Scientist: The target is an HTH lysR-type domain-containing protein from Pedobacter quisquiliarum: MPPIKSITLNIHQLEHIIALDRFKNLSKAAEYCYVAEATLNTTIKKLEVQLGIVLFTRVQKHVYTTDAGAEIIVEAKKIVEQSEVLVATAKKIKSNLTAQAKVLADQTLV

The starting binder is this nanobody, with each chain numbered sequentially: QVQLVESGGGLVQAGGSLRLSCAASGFTESIDGMGWYRQAPGKEREFVAAIRLASGSTYYADSVKGRFTISRDNAKNTVYLQMNSLKPEDTAVYYCAVRAFPPGSDTDFKLYWGQGTQVTVSS

Predicted structure:
């Protein structure tokens, strides 16, 4: 049975649209994201198709965020921030587990 | 004056390891990220690895994932690239790169480049 949620969100896709909105320039945003400009453009177009929403338009060489795009980007920023919190929490837990294992190992040495 | 000093390059046999370092000094701008690019003869400079200083997030080119590890010394503006399982195709000049924002700007960053350090991997 295919999943009801057919939209697969990738954190990189979210980072790419946030960067394009911030810099309003494909080359600058791609450079900031450590990817080729073509990769950035492909990533964004895939996300637009998945959402069924146009996030950006280009007039000549200028990039403009659509009104719908601006709303999506507000939510994208929240998701990225929470993903960073999740990773930080995991690192803290691993550090505690490692410290506990070391204490137990020291207690068993004779 | 802004300076980026790379070290740790050299000649190594395939399968070997090298550790590059880059020390950044003279920056009055806010450094956002540090990393490494490489350029083989006749090819364009390509991204290798980077670390964002605020978050500690790391980024790698697909060709080096699992073999290279970028790290930094939080007490210094110094980054390291540990290169393991080196292949002849890793032969290139490796450039340290720093991304910085001028004061008062969050949209106008600049990349600063080191002079480069040669890495040669013989088969």
């Amino acid at each position: 049975m295919p999943p009801i949620k057919s939209i697969t969100l990738n954190i990189h896709q979210l980072e790419h649209i946030i960067a394009l909105d911030r810099f309003k320039n494909l080359s600058k945003a791609a450079e900031y994201c450590y990817v080729a400009e073509a990769t950035l453009n492909t990533t964004i177009k895939k996300l637009e198709v998945q959402l069924g929403i146009v996030l950006f338009t280009r007039v000549q060489k200028h990039v403009y965020t659509t009104d719908a795009g601006a709303e999506i980007i507000v939510e994208a920023k929240k998701i990225v921030e929470q993903s960073e919190v999740l990773v930080a929490t995991a690192k803290k837990i691993k550090s505690n587990l490692t410290a506990q294992a070391k204490v137990l190992a020291d207690q068993t040495l004779v | 004056q802004v300076q980026l000093v790379e070290s740790g390059g050299g000649l190594v046999q395939a399968g070997g390891s090298l550790r590059l370092s880059c020390a950044a000094s003279g920056f009055t701008e806010s450094i956002d990220g540090m990393g490494w690019y490489r350029q083989a003869p006749g090819k364009e400079r390509e991204f290798v690895a980077a670390i964002r200083l605020a978050s500690g997030s790391t980024y790698y080119a697909d060709s080096v994932k699992g073999r290279f590890t970028i790290s930094r010394d939080n007490a210094k503006n110094t980054v390291y690239l540990q290169m393991n399982s080196l292949k002849p195709e890793d032969t290139a000049v490796y450039y340290c790169a720093v991304r910085a924002f001028p004061p008062g700007s969050d949209t106008d960053f600049k990349l600063y480049w080191g002079q480069g350090t040669q890495v040669t991997v013989s088969s």

Colleague: All structures and binding effects here are computed predictions, presumably reasonable guesses rather than measurements.

Scientist: Binder Y59 in CDR2 rests against target Y34, and F101 in CDR3 against target R22, F23 and Y32. Would you expect Y59E+F101I to bind more weakly or more strongly?

Colleague: More weakly, the prediction says, and no reliable pose emerges. Losing aromatic packing may be responsible, but I can't separate the edits.

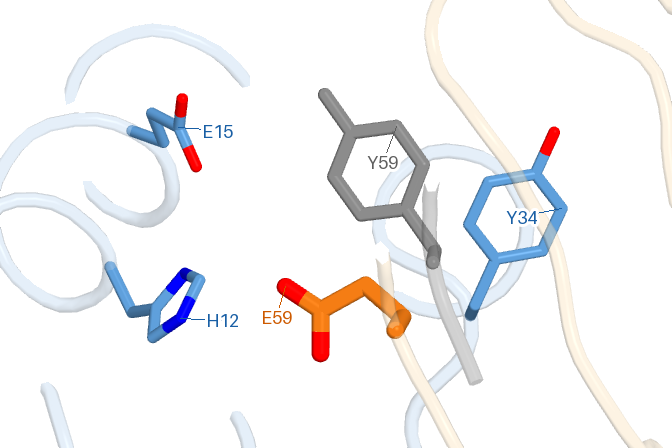
Y59E is shown near target H12, E15 and Y34, with the old side chain gray, the new one orange and target residues blue. Throughout, dashed lines are the polar contacts of just the one model drawn; some don't hold up in repeat predictions, and the text doesn't count them.

Scientist: Binder G33 in CDR1 only grazes target Y34. Would I regret ordering G33R?

Colleague: Probably; predicted binding gets far worse, with no dependable placement. Arginine may crowd this spot.

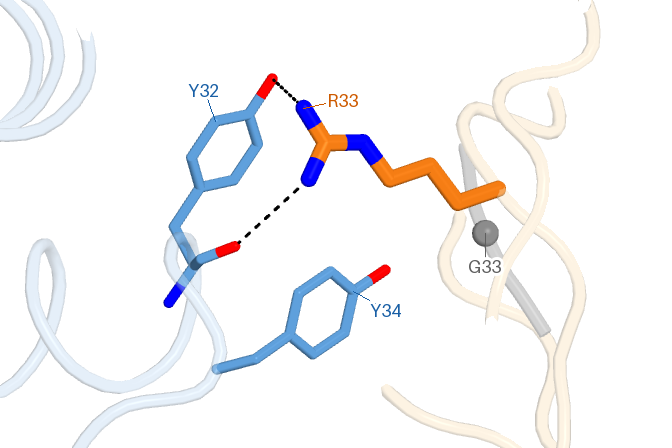
G33R is shown with target Y32 and Y34.

Scientist: At that same glycine, does G33S weaken or strengthen the modelled association?

Colleague: It strengthens it in the model. Serine packs against target Y34 and hydrogen-bonds to it, suggesting a small polar group fits. Binder R99 also gains a hydrogen bond to target E31's backbone, and binder D108 a salt bridge to target K28. This becomes the current lead.

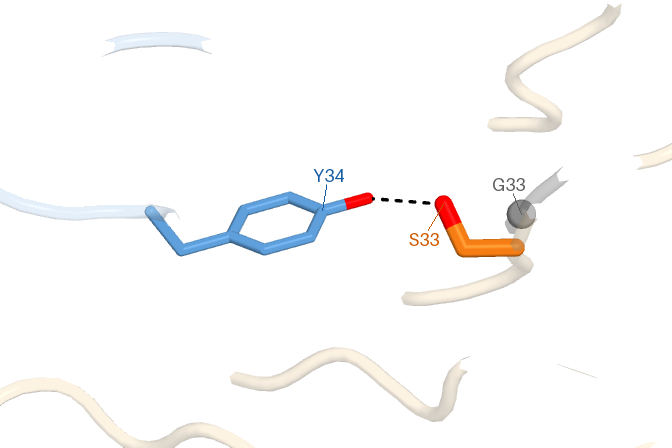
G33S is shown with target Y34.

Scientist: Binder S33 now holds target Y34, while R52 in CDR2 packs against target Y32, hydrogen-bonding to its backbone and side chain. Is predicted binding lost with S33R+R52S?

Colleague: Yes, it's expected to decline sharply, and the pose is uncertain. Crowding at binder position 33 and losing R52's bonds could both contribute.

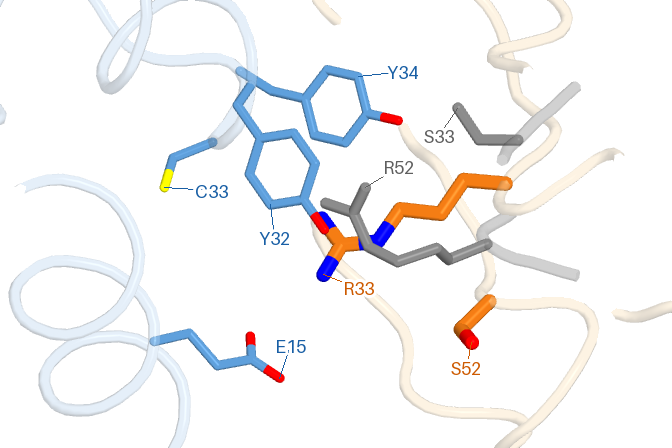
S33R+R52S is shown with target Y32 and Y34.

Scientist: Binder D106 in CDR3 hydrogen-bonds through its backbone to target R22. Does D106V outperform the current lead?

Colleague: No, it's predicted to underperform. The backbone bond survives, so the contacts don't explain the decline.

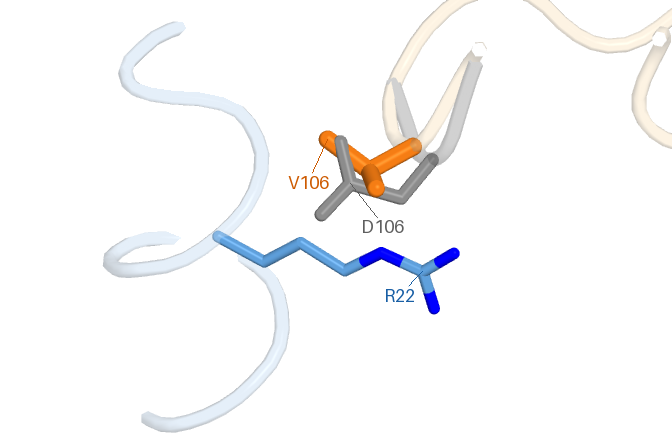
D106V is shown with target R22.

Scientist: Binder S57 in CDR2 just brushes target E15. Is S57R predicted to bind more weakly or more strongly?

Colleague: More strongly, most likely. Arginine lies against target E15, hydrogen-bonds to S83 and forms a salt bridge with E84. Its reach and positive charge seem to suit this acidic patch. The current lead now carries G33S+S57R.

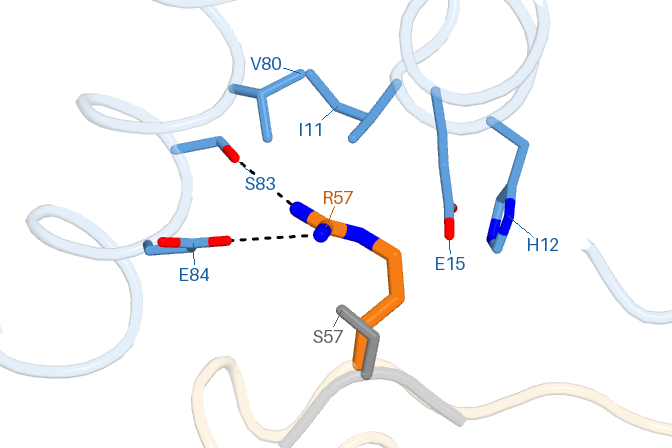
S57R is shown with target E15, S83 and E84.

Scientist: Binder R52 bonds to target Y32, and F109 in CDR3 nestles among target F23, K28, E31 and Y32. Would I regret ordering R52M+F109D?

Colleague: Probably; computed binding worsens. Methionine keeps only the packing against target Y32. Aspartate pairs with target K28 but sits near the like-charged E31. Binder R99 trades its hydrogen bonds for a salt bridge to target E31 and an unfavorable approach to K28. Either edit could be costly.

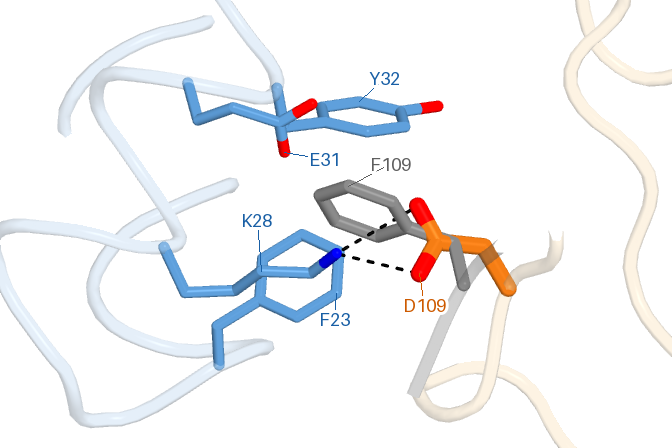
F109D is shown with target F23, K28, E31 and Y32.

Scientist: Back to binder D106 and its backbone bond to target R22. Does D106E weaken or strengthen the modelled association?

Colleague: Neither, in the prediction. Glutamate keeps the charge and that bond, and its extra length apparently adds little.

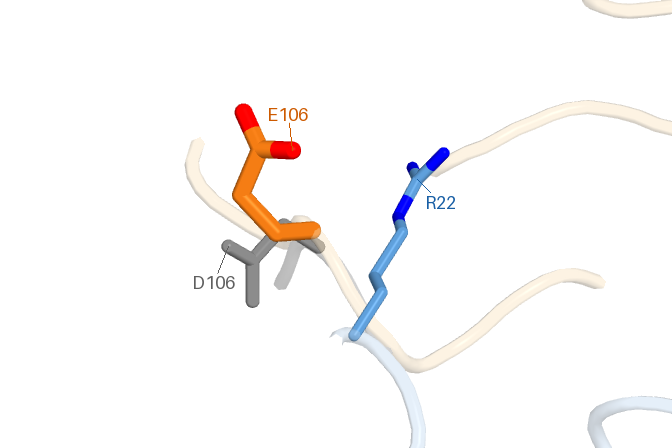
D106E is shown with target R22.

Scientist: In the current lead, binder Y59 touches target Y34 and also hydrogen-bonds to target E15. Is predicted binding lost with Y59P?

Colleague: Yes, it's expected to decline. Proline still touches target Y34, as binder R52 now does, but has no hydroxyl for target E15. That missing bond may matter, as may proline's backbone constraint.

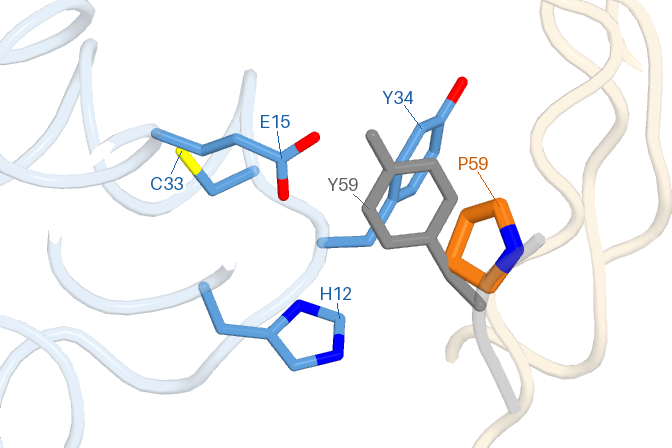
Y59P is shown with target H12, E15 and Y34.

Scientist: Binder R57 engages target E15, S83 and E84. Does the R57Q variant outperform the current lead?

Colleague: No, it underperforms in the model. Glutamine leans on target H12 instead. Being shorter and neutral, it presumably can't replace arginine at the acidic patch.

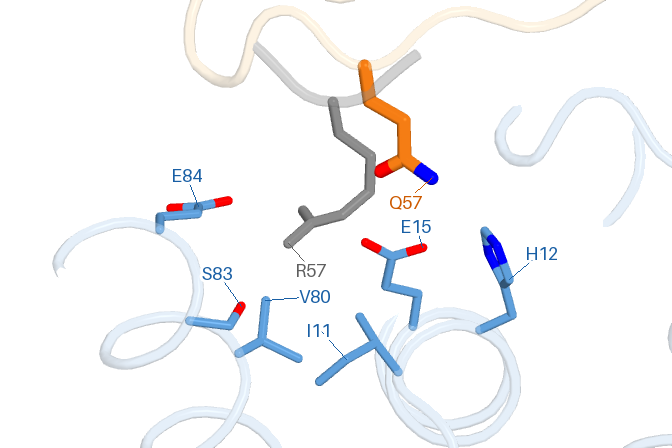
R57Q is shown with target H12, E15, S83 and E84.

Scientist: D106R reverses the charge where the binder's backbone meets target R22. Would you expect weaker binding or stronger?

Colleague: Probably neither; the predictions are roughly equal. Arginine keeps the backbone bond and packs against target R22, bringing like charges together. Packing and repulsion may offset each other.

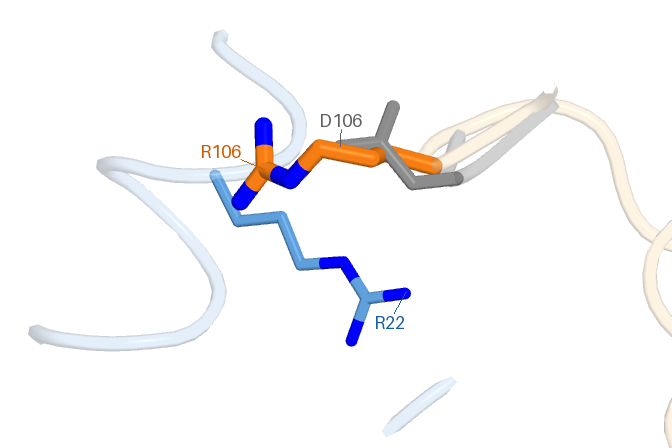
D106R is shown with target R22.

Scientist: Binder R52 grips target Y32, while L111 in CDR3 scarcely reaches target E31. Is R52L+L111R something I'd regret ordering?

Colleague: Probably; predicted binding gets worse. Binder R111 packs and forms a salt bridge with target E31, but L52 finds no lasting contact. Binder D32 also loses its packing and hydrogen bond with target Y32, and binder R99 its bond to target E31's backbone. Those losses plausibly outweigh the new bridge.

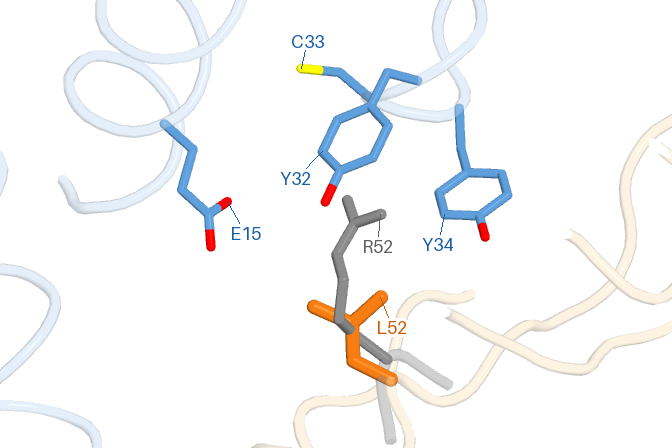
R52L is shown with target Y32 and Y34.

Scientist: Returning to binder R57, against target E15, S83 and E84, does R57H weaken or strengthen the modelled association?

Colleague: It's predicted to weaken it. Histidine settles against target I11 instead. Like glutamine, it probably lacks the necessary reach and charge.

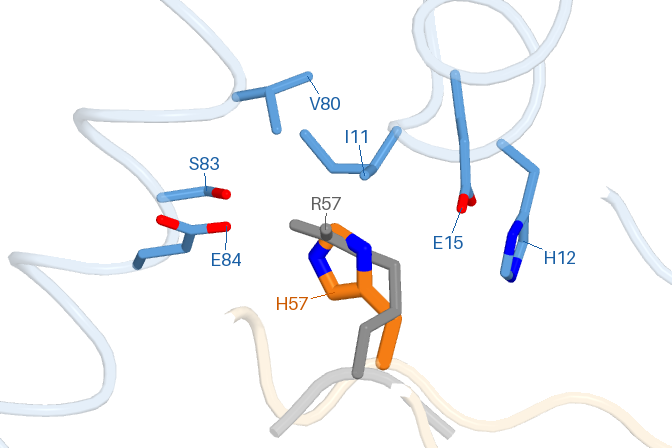
R57H is shown with target I11, E15, S83 and E84.

Scientist: Binder S33 hydrogen-bonds to target Y34, and S55 in CDR2 touches target E84. Is predicted binding lost with S33K+S55F?

Colleague: Yes, computed binding falls steeply, leaving no trustworthy pose. Lysine may crowd the site, echoing arginine there, although the bulky phenylalanine could also contribute.

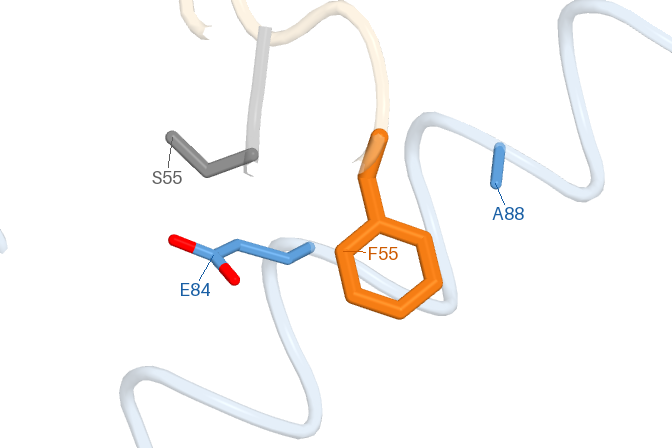
S55F is shown with target E84 and A88.

Scientist: Binder A54 in CDR2 has no stable target contact. R99 in CDR3 packs against target Y32 and Y34, hydrogen-bonding to Y34 and the backbones of E31 and Y32. Does A54K+R99I outperform the current lead?

Colleague: Yes, it's predicted to bind better. Binder I99 touches both tyrosines without those bonds, while K54 has no steady partner. Binder L111 gains packing against target E31, though R52 loses its bond to target Y32's side chain and T107 its contact with target F23. A compact hydrophobic residue may suit the tyrosine rings, but neither edit is tested alone. Both join the current lead.

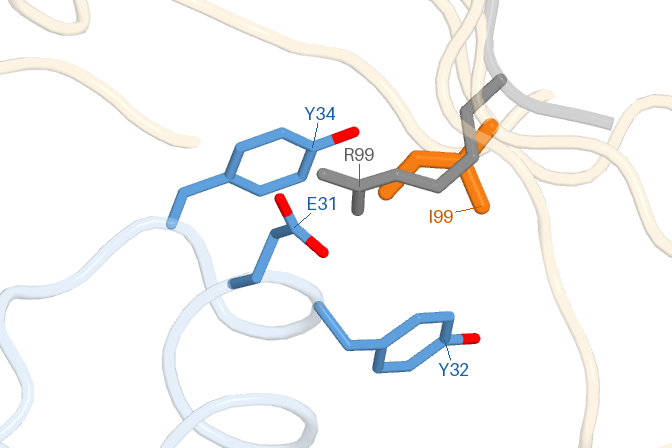
R99I is shown with target E31, Y32 and Y34.

Scientist: Binder S33 still hydrogen-bonds to target Y34. In this background, would you expect S33R to bind more weakly or more strongly?

Colleague: More weakly, by the prediction. Arginine now packs against both target tyrosines and hydrogen-bonds to Y32's backbone and side chain. Binder R52 leaves that residue for a salt bridge with target E84, and binder D106 gains one with target R22. Accommodating arginine seems to cost more than these contacts repay.

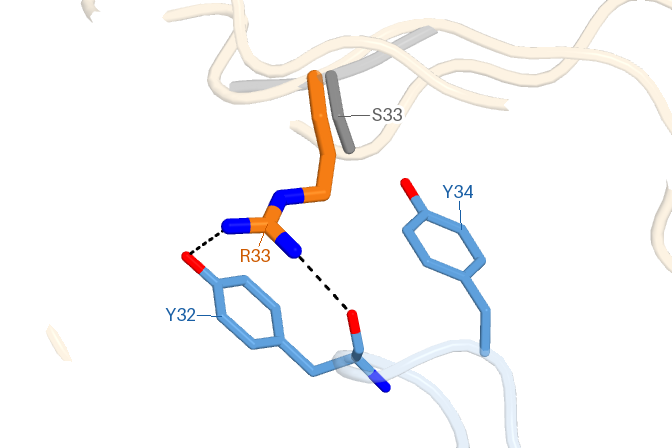
S33R is shown with target Y32 and Y34.

Scientist: Which design comes out best overall?

Colleague: G33S+A54K+S57R+R99I, which has a confidently modelled interface and is predicted to bind far better than the start: QVQLVESGGGLVQAGGSLRLSCAASGFTESIDSMGWYRQAPGKEREFVAAIRLKSGRTYYADSVKGRFTISRDNAKNTVYLQMNSLKPEDTAVYYCAVIAFPPGSDTDFKLYWGQGTQVTVSS

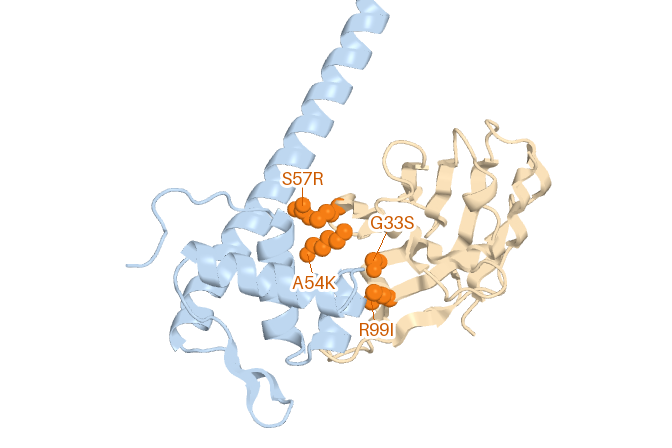
The final complex shows the target in pale blue and the binder in pale orange, with side chains changed from the start as orange spheres.

Scientist: So what does this target want from a binder?

Colleague: The predictions favor surrounding target Y32 and Y34. On the binder, that means a small hydrogen-bonding serine at 33, polar contacts from D32 and R52, and packing from F47, A50 and I99, whose apparent benefit comes paired with K54. They also favor a long, positive arginine at 57 for target E15, S83 and E84, and tyrosine at 59 to span target E15 and Y34. Binder F101 and F109 supply aromatic packing around target F23 and Y32, while D108 pairs with target K28. Binder position 106 bonds through its backbone and tolerates glutamate or arginine, though valine fares worse.

The predictions argue against long, positive side chains at binder position 33, glutamine or histidine at 57, and proline at 59. Variants replacing binder R52, F101 or F109 also fare worse, though that evidence comes only from paired edits.